# Reshaping a nanobody against an acyl carrier protein

Our target is an acyl carrier protein from Naviculales: MFSAARLVASRVATRATSHAIMGALRPPPPSLAYTMRHFSAPPAFLDPAEVLDRIVTVVKNFDQVDPAKVNPAVKFADDLGLDSLDIVEVVMAIEDEFAIEIPDQEADKMSSIADAVEYISTHPMAK

Our starting nanobody, numbered sequentially rather than by an antibody scheme: QVQLVESGGGLVQPGRSLRLSCAASGYLSSFILLAWYRQAPGKQRELVASIFSSGATWYADSVKGRFTISRDNGKNTVYLQMNSLKPEDTAVYYCNVGVKEYWGQGTQVTVSS

Structure prediction before any mutation:
């Protein structure tokens, strides 16, 4: 059902940088300066407070959902009254909001706003 | 089995502060969401504040700006700092670790002039 067409390049990349050799009339030039950069920084994760706010907004936008009932502790079925088709639609809306695909195994575990926030906040490719 | 022990409640005048504590047996660092709820007499229990394992926080509109939730994983404890208390804050306060079946005895907060 979900398209895999949207791919976002990882921030993890090893790059090598080279400089051209200096001109001939100078003292023997410095050797070619190879600058090897390692990406030692971890992937840039979204701010969890931003993720919470965006997920709350997505859930509030469903017609079946009473916006006044939406808080981080709600369960989609038990507290918001969503059936299994509704929950699939919520998960798809979250995928669209953050430009990712959620594997079926992880989507099946996603029963609450808190579950969704945790998953998205630890996803290296979420936007 | 989850055991939750709330403490720090009491009788205070409007405008004063209290700090609630919740000690939990064996669980806190493994839970995605920790929360404080309250229940006034004759009313349903309502979510007051929550904190994610990441540190992200959420507050009910009625307490936003006055209450602050925090956690200390080293002490396995979650806190609720309650400032500028109002009579409307009178309730039994409960902590919860995201498992709505497991509630402690709660701690009574009474705000009265």
């Amino acid at each position: 059902m979900f398209s895999a067409a949207r791919l976002v390049a990882s921030r993890v990349a090893t790059r090598a940088t080279s400089h051209a050799i200096m001109g001939a009339l100078r003292p023997p030039p410095p050797s070619l300066a190879y600058t090897m950069r390692h990406f030692s920084a971890p992937p840039a994760f979204l701010d969890p407070a931003e993720v919470l706010d965006r997920i709350v907004t997505v859930v509030k936008n469903f017609d079946q959902v009473d916006p006044a009932k939406v808080n981080p502790a709600v369960k989609f079925a038990d507290d918001l009254g969503l059936d299994s088709l509704d929950i699939v639609e919520v998960v798809m809306a979250i995928e669209d909001e953050f430009a990712i695909e959620i594997p079926d195994q992880e989507a099946d575990k996603m029963s609450s706003i808190a579950d969704a926030v945790e998953y998205i906040s630890t996803h290296p490719m979420a936007k | 089995q989850v055991q939750l022990v709330e403490s720090g409640g009491g009788l205070v005048q409007p405008g004063r502060s209290l700090r609630l504590s919740c000690a939990a047996s064996g669980y806190l660092s493994s839970f995605i969401l920790l929360a404080w709820y309250r229940q006034a007499p004759g009313k349903q229990r309502e979510l007051v504040a929550s904190i994610f394992s990441s540190g992200a926080t959420w507050y009910a509109d009625s307490v936003k700006g006055r209450f602050t939730i925090s956690r200390d994983n080293g002490k396995n404890t979650v806190y609720l700092q309650m400032n500028s208390l109002k009579p409307e804050d009178t309730a039994v306060y409960y902590c919860n670790v995201g498992v709505k079946e497991y509630w402690g005895q709660g701690t009574q907060v009474t705000v009265s002039s």

Every structure and binding effect we discuss is computed, and none has been measured.

## 1. Positions 53 and 58

When introduced into this binder, aspartates in place of Ser53 and Trp58 are predicted to impair binding severely. Both sit in CDR2, where the serine grazes the target's Glu118 and the tryptophan lies against its Asn71 and Pro72. The variant has no reliable placement, so we cannot read new contacts. Plausibly, we have lost a broad ring against the proline while bringing negative charge near a glutamate. The starting sequence remains our parent, the best design so far.

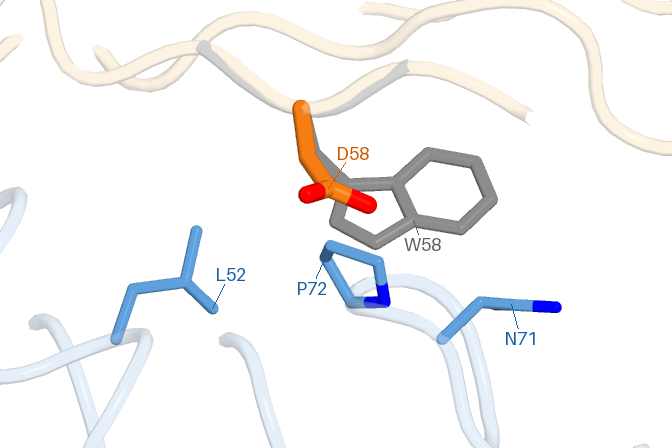
Aspartate in place of Trp58, laid onto the parent's pose near target Leu52, Asn71 and Pro72, with the old side chain gray, the new one orange and target residues blue. Here and below, any dashes link polar atoms that lie close in one sampled model; some don't hold up in repeat predictions, and the text doesn't count them.

## 2. Positions 56 and 100

The variant with isoleucine in place of Ala56 and valine in place of Lys100 is predicted to bind about as well. The longer side chain at 56 extends from the target's Pro48 to Ala49 and Leu52 along a helix. In CDR3, however, valine gives up the lysine's salt bridge to target Asp79 and finds no lasting partner. Gain and loss may cancel, or both may matter little. We keep the parent.

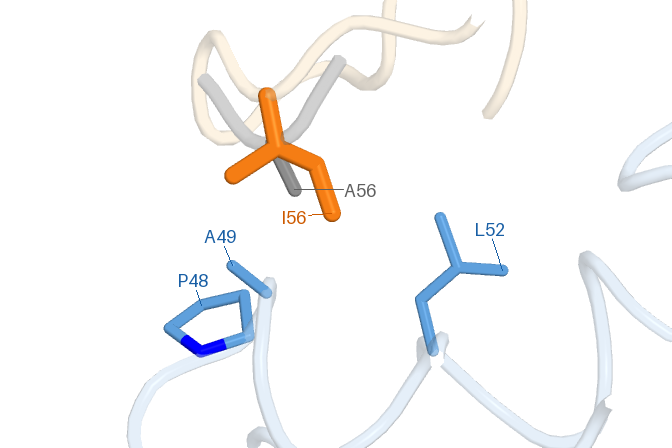
Isoleucine in place of Ala56, with target Pro48, Ala49 and Leu52.

## 3. Positions 52 and 53

When tyrosine in place of Phe52 and phenylalanine in place of Ser53 are introduced, the modelled complex is much weaker. Notice the parent's Phe52, nestled among the target's Leu52, Pro72, Ala114 and Val117. That nonpolar patch offers a hydroxyl little, and a ring at 53 could crowd target Glu118. Both ideas are inferences, since the variant cannot be positioned with confidence. Neither swap stays.

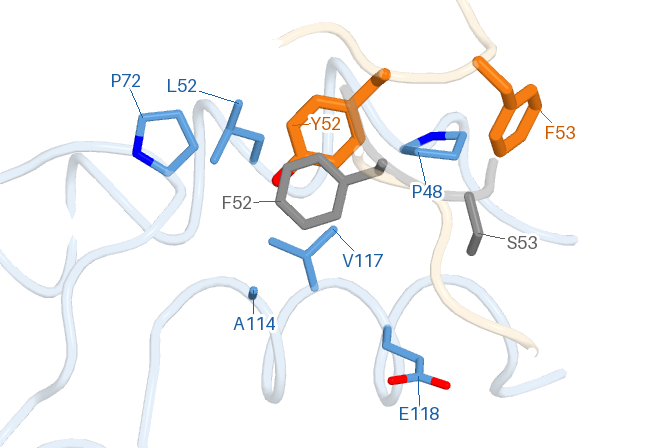
Tyrosine in place of Phe52 and phenylalanine in place of Ser53, with target residues including Leu52, Pro72, Val117 and Glu118.

## 4. Positions 52 and 56

In this binder, glutamate in place of Phe52 and isoleucine in place of Ala56 are expected to impair binding greatly. No trustworthy arrangement emerges. Isoleucine at 56 was tolerated in design 2, so suspicion falls on the glutamate: burying a charge in the phenylalanine's hydrophobic site would mean shedding water with little compensation. The parent stands.

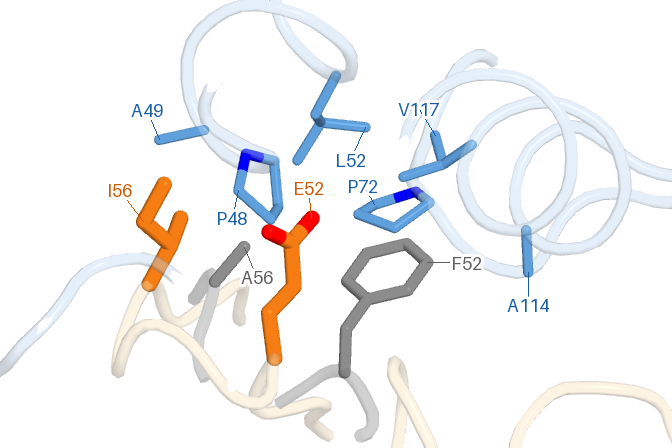
Glutamate in place of Phe52 and isoleucine in place of Ala56, with target residues including Pro48, Leu52, Pro72 and Val117.

## 5. Positions 33 and 58

The variant with phenylalanine in place of Leu33 and tyrosine in place of Trp58 is predicted to bind far worse. In CDR1, phenylalanine meets the same target residues as leucine: Pro72, Ala73 and Ala114. Tyrosine keeps target Pro72 but trades Asn71 for Leu52. Elsewhere, the binder's Ser54 leaves Pro48 and its Lys100 loses the salt bridge. Perhaps the altered ring sizes unsettle the fit. We discard both.

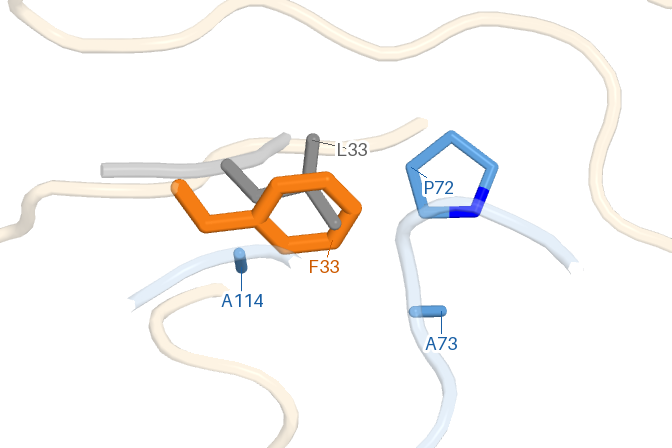
Phenylalanine in place of Leu33, with target Pro72, Ala73 and Ala114.

## 6. Positions 53 and 54

With asparagine in place of Ser53 and phenylalanine in place of Ser54, the computed complex is tighter. Serine at 54 reached only the target's Pro48, whereas the ring also covers Ala49, Leu52 and Val117. Asparagine makes no persistent contact.

The binder also shifts. Its Ile32 gains target Val117, and its Leu47 and Val99 gain Ala73, while the contacts of Leu33 with Pro72, Ala56 with Pro48 and Lys100 with Asp79 disappear. Added nonpolar burial may explain the gain, though we cannot separate the swaps. This becomes our parent.

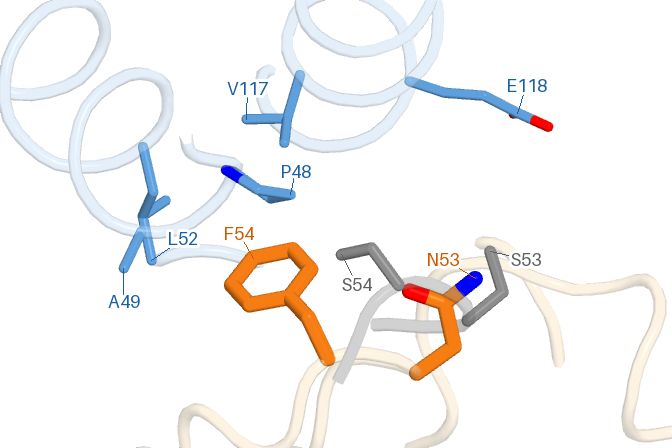
Phenylalanine in place of Ser54 and asparagine in place of Ser53, with target Pro48, Ala49, Leu52, Val117 and Glu118.

## 7. Positions 30 and 99

When introduced into this binder, asparagine in place of Ser30 and histidine in place of Val99 are predicted to impair binding. Position 30 in CDR1 goes from no regular contact to brushing the target's Glu118. Histidine loses the valine's hold on target Ala73, suggesting that a polar ring suits this spot less well. An unfavorable approach between binder Glu101 and target Asp78 also disappears, evidently without making up the difference. We stay with design 6.

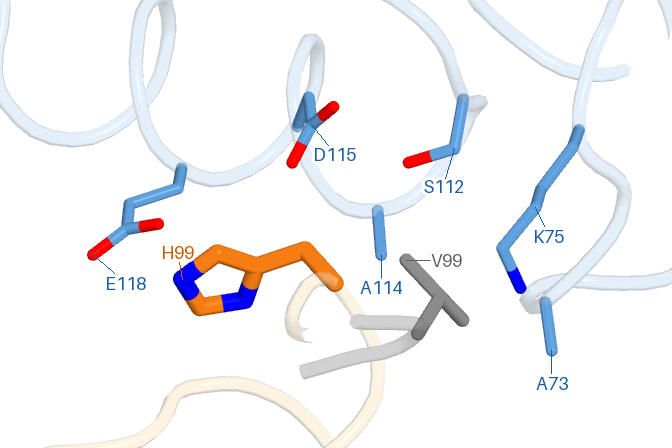
Histidine in place of Val99, with target residues including Ala73, Lys75 and Ser112.

## 8. Positions 32 and 58

The variant with valines in place of Ile32 and Trp58 is expected to bind far worse. In the parent, the CDR1 isoleucine leans on the target's helix at Val117 and Glu118, while the tryptophan covers the loop at Asn71 and Pro72. The variant finds no dependable position. Both replacements are hydrophobic but smaller, so lost reach is a likely cause. Neither is kept.

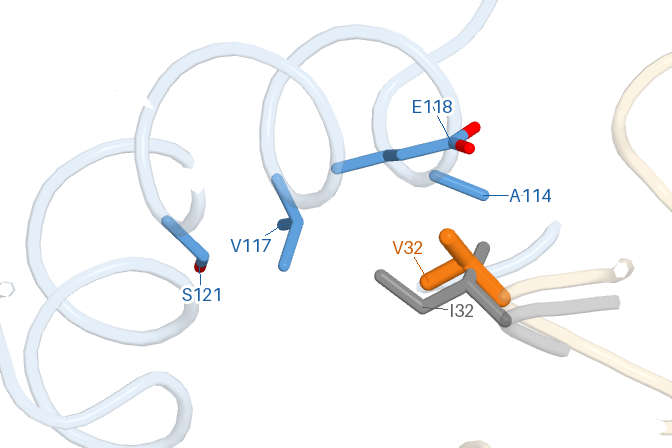
Valine in place of Ile32, with target Ala114, Val117, Glu118 and Ser121.

## 9. Positions 33 and 100

When methionine in place of Leu33 and isoleucine in place of Lys100 are introduced, the predicted complex is much weaker. Methionine keeps the target's Ala73 and Ala114 and adds Pro72, while isoleucine loses the lysine's faint touch on Lys75 and Asp115. But look further out: the binder moves, its Phe54 leaves Leu52, its Val99 leaves Ala73, and its Glu101 loses a salt bridge to Lys75. Those losses may outweigh the local gain. The parent is unchanged.

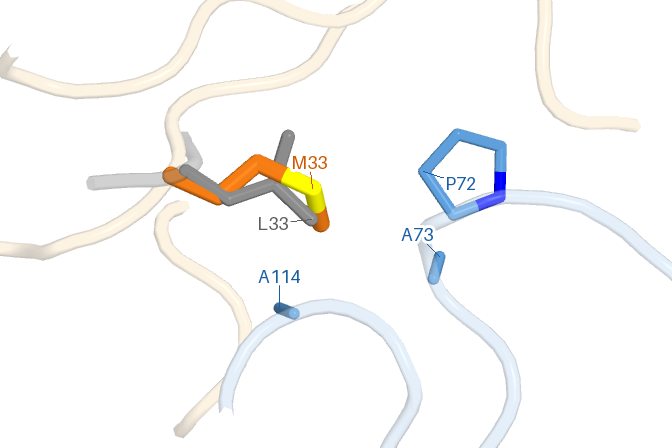
Methionine in place of Leu33, with target Pro72, Ala73 and Ala114.

## 10. Positions 30 and 33

Introduced together, arginine in place of Ser30 and tyrosine in place of Leu33 are predicted to impair binding severely. The serine had no firm partner, while the leucine fitted against the target's Ala73 and Ala114. A rigid ring may be awkward beside those alanines, as phenylalanine may have been earlier. Without a credible complex to inspect, we cannot clear the arginine either. We drop both.

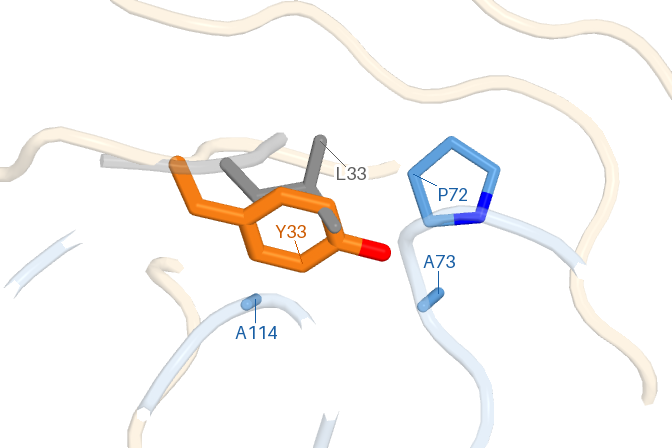
Tyrosine in place of Leu33, with target Pro72, Ala73 and Ala114.

## 11. Positions 56 and 100

The variant with valine in place of Ala56 and glycine in place of Lys100 is predicted to bind better. Alanine only skimmed the target's Leu52, whereas valine rests on Pro48 and Ala49, a good match for a compact nonpolar group. Glycine makes no lasting contact, but the lysine was making little. The binder's Leu33 regains Pro72, although Ile32 loses Val117 and Phe54 loses Ala49 and Leu52. Either swap could be responsible, and we carry both forward.

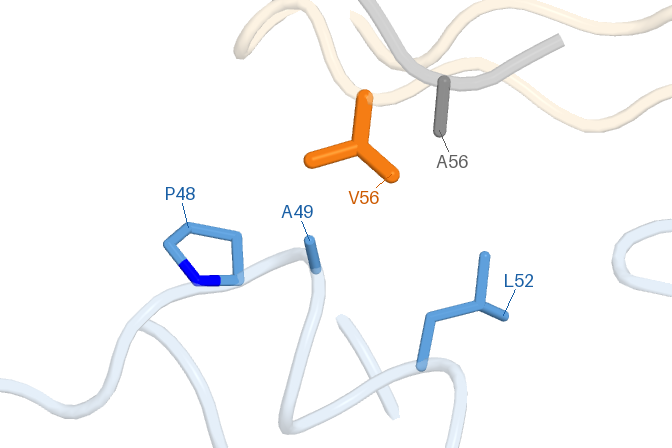
Valine in place of Ala56, with target Pro48, Ala49 and Leu52.

## 12. Positions 50 and 58

With glutamine in place of Ser50 and phenylalanine in place of Trp58, the modelled complex is much weaker. The serine, in CDR2, hardly reached the target's Pro72. Glutamine presses against it and hydrogen-bonds to Asn71, while the ring at 58 trades Asn71 for Leu52. Meanwhile, the binder's Phe52 loses Ala114 and Val117, and its Val56 loses Pro48. A new hydrogen bond seems poor payment for that nonpolar packing. Design 11 remains the parent.

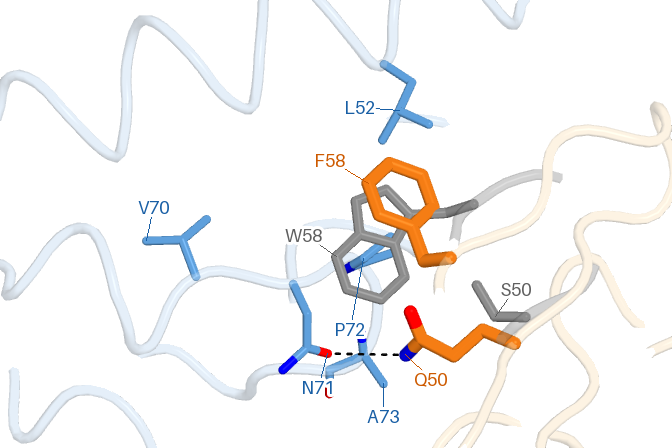
Phenylalanine in place of Trp58 and glutamine in place of Ser50, with target residues including Leu52, Asn71 and Pro72.

## 13. Positions 33 and 54

When introduced into this binder, arginine in place of Leu33 and glutamine in place of Phe54 are expected to impair binding greatly. The leucine sat against the target's Pro72, Ala73 and Ala114, and the phenylalanine against Pro48 and Val117. The variant's placement is too uncertain to read, but none of those side chains offers arginine a countercharge or glutamine a hydrogen bond. Neither swap goes forward.

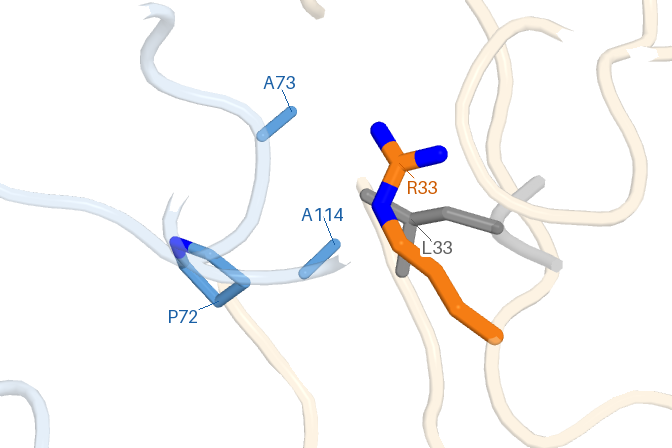
Arginine in place of Leu33, with target Pro72, Ala73 and Ala114.

## 14. Positions 54 and 99

The variant with serine in place of Phe54 and isoleucine in place of Val99 is predicted to bind better. Isoleucine preserves the valine's contacts with the target's Ala73 and Lys75, including a backbone hydrogen bond to Lys75, and its extra carbon brings Ser112 within reach. The restored serine keeps Pro48 but gives up Val117, and the binder's Ile32 gains Ala114. A closer fit at 99 may contribute, and the ring at 54 is evidently dispensable here. This is our new parent.

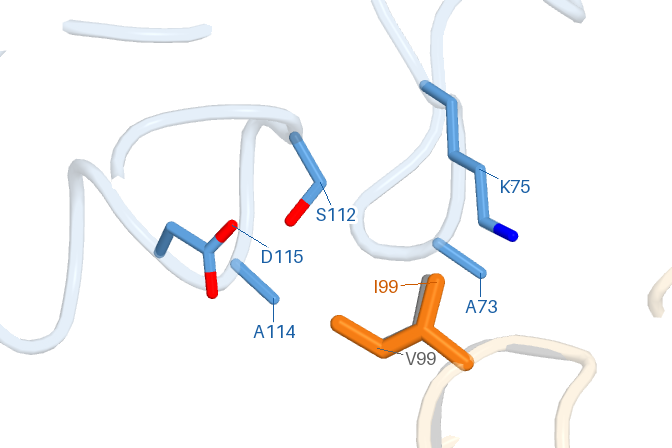
Isoleucine in place of Val99, with target residues including Ala73, Lys75 and Ser112.

## 15. Positions 54 and 99

When isoleucine in place of Ser54 and phenylalanine in place of Ile99 are introduced, the computed complex is much weaker. Position 54 still meets only the target's Pro48. Phenylalanine retains Ala73, Lys75 and Ser112 and adds Ala114, but the backbone hydrogen bond to Lys75 is gone. Perhaps accommodating the ring draws the backbone away from its partner. We keep design 14.

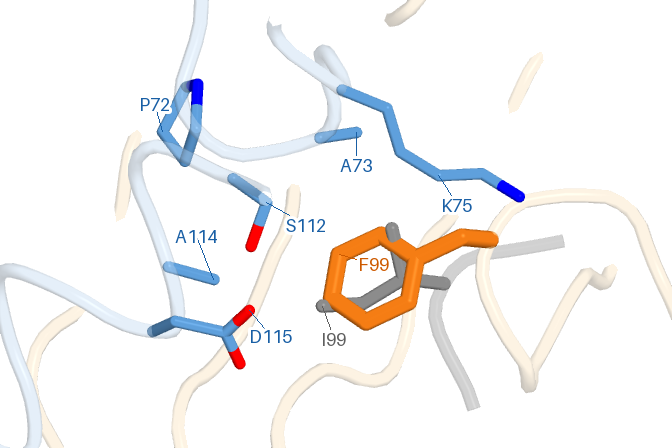
Phenylalanine in place of Ile99, with target residues including Ala73, Lys75, Ser112 and Ala114.

## 16. Positions 54 and 58

In this binder, asparagine in place of Ser54 and tyrosine in place of Trp58 are predicted to impair binding. Both keep their target partners, Pro48 for position 54 and Asn71 and Pro72 for position 58, and the framework's Leu47 even gains Ala73. The contacts do not explain the decline, though tyrosine does offer less surface than tryptophan. The parent stands.

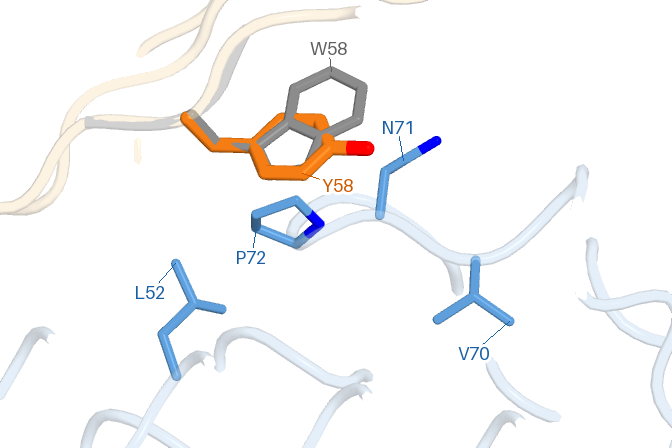
Tyrosine in place of Trp58, with target Leu52, Val70, Asn71 and Pro72.

## 17. Positions 32 and 58

The variant with threonine in place of Ile32 and tyrosine in place of Trp58 is expected to bind worse. Threonine, shorter and more polar, keeps the target's Ala114 and Glu118 but loses Asp115, and the binder's Ile99 slips off Ser112. Tyrosine again holds Asn71 and Pro72. Its presence in both this design and the previous one suggests a cost of its own, although we never see it alone. Neither swap stays.

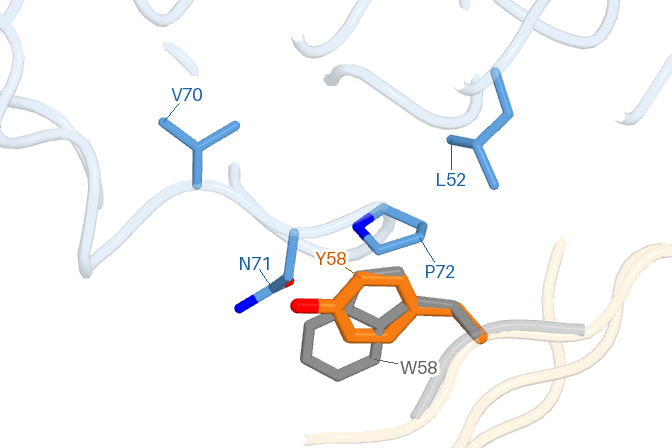
Tyrosine in place of Trp58, beside target Leu52, Val70, Asn71 and Pro72.

## 18. Positions 33 and 52

With tyrosine in place of Leu33 and methionine in place of Phe52, the predicted complex is much weaker. Tyrosine keeps the target's Pro72 and Ala73 but loses Ala114. Methionine keeps Ala114 and Val117 but loses Leu52 and Pro72. Each old side chain spanned the target's loop and helix, and neither replacement does, which suggests that shape matters alongside hydrophobicity. The binder's Ile99 also loses Ser112 and its hydrogen bond to Lys75. We discard both swaps.

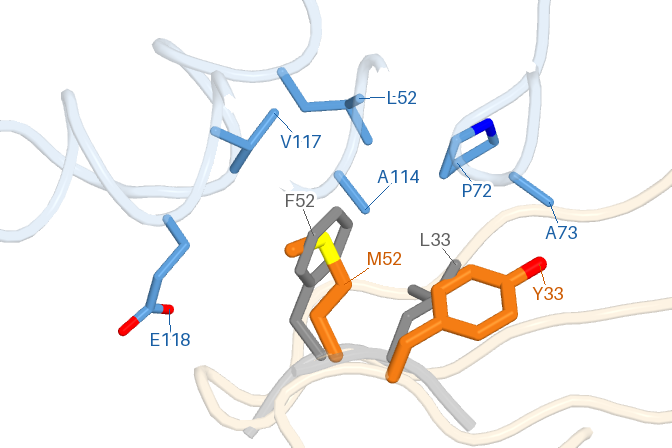
Methionine in place of Phe52 and tyrosine in place of Leu33, with target residues including Leu52, Pro72, Ala73, Ala114 and Val117.

## 19. Positions 32 and 58

When introduced into this binder, histidine in place of Ile32 and methionine in place of Trp58 are predicted to impair binding severely. No convincing arrangement is found. Histidine may fit poorly where isoleucine lay along the target's Ala114, Asp115 and Glu118, and a flexible methionine probably cannot reproduce the tryptophan's flat face against Asn71 and Pro72. We keep the parent.

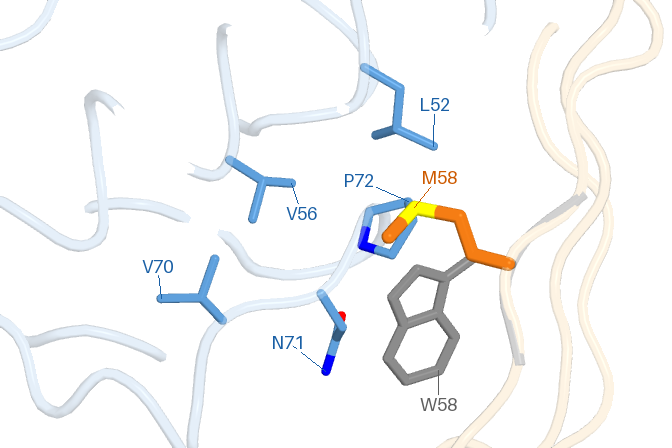
Methionine in place of Trp58, laid onto the parent's pose, with target residues including Leu52, Asn71 and Pro72.

## What this target wants

Our best binder is design 14, predicted to bind far better than the start, with a confidently modelled interface. It carries asparagine in place of Ser53, valine in place of Ala56, isoleucine in place of Val99 and glycine in place of Lys100.

Here is its sequence: QVQLVESGGGLVQPGRSLRLSCAASGYLSSFILLAWYRQAPGKQRELVASIFNSGVTWYADSVKGRFTISRDNGKNTVYLQMNSLKPEDTAVYYCNVGIGEYWGQGTQVTVSS

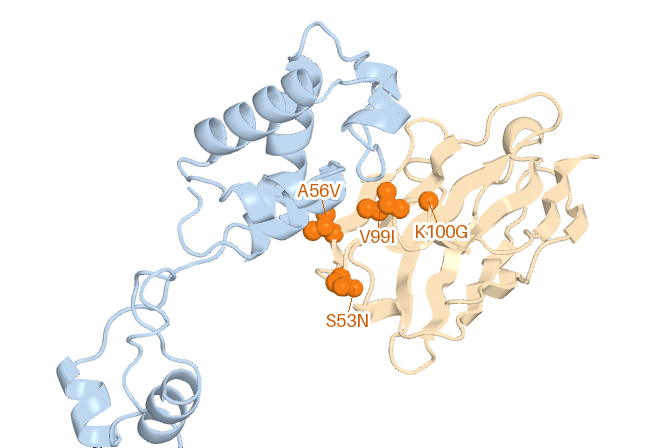
The whole final complex, with the target pale blue, the binder pale orange and side chains that differ from the start as orange spheres.

Because the swaps came in pairs, our lessons about single positions are inferences. The predictions favor keeping a closely fitted hydrophobic core on the binder: Phe52 among the target's Leu52, Pro72, Ala114 and Val117; Leu33 against Pro72, Ala73 and Ala114; Ile32 along the helix from Ala114 to Glu118; and Trp58, with framework Leu47, at the loop around Asn71. Every design that replaces Ile32, Leu33, Phe52 or Trp58 fares worse.

Around that core, they favor modest, branched nonpolar side chains: valine at binder position 56 against the target's Pro48 and Ala49, and isoleucine at 99, with its backbone hydrogen bond to target Lys75 intact. Serine suffices at 54, asparagine is accommodated at 53, and position 100 can do without its starting salt bridge.

The predictions argue against charged or polar replacements in the core, rings at 33 or 99, smaller side chains at 32 or 58, and any new contact that costs the packing already there.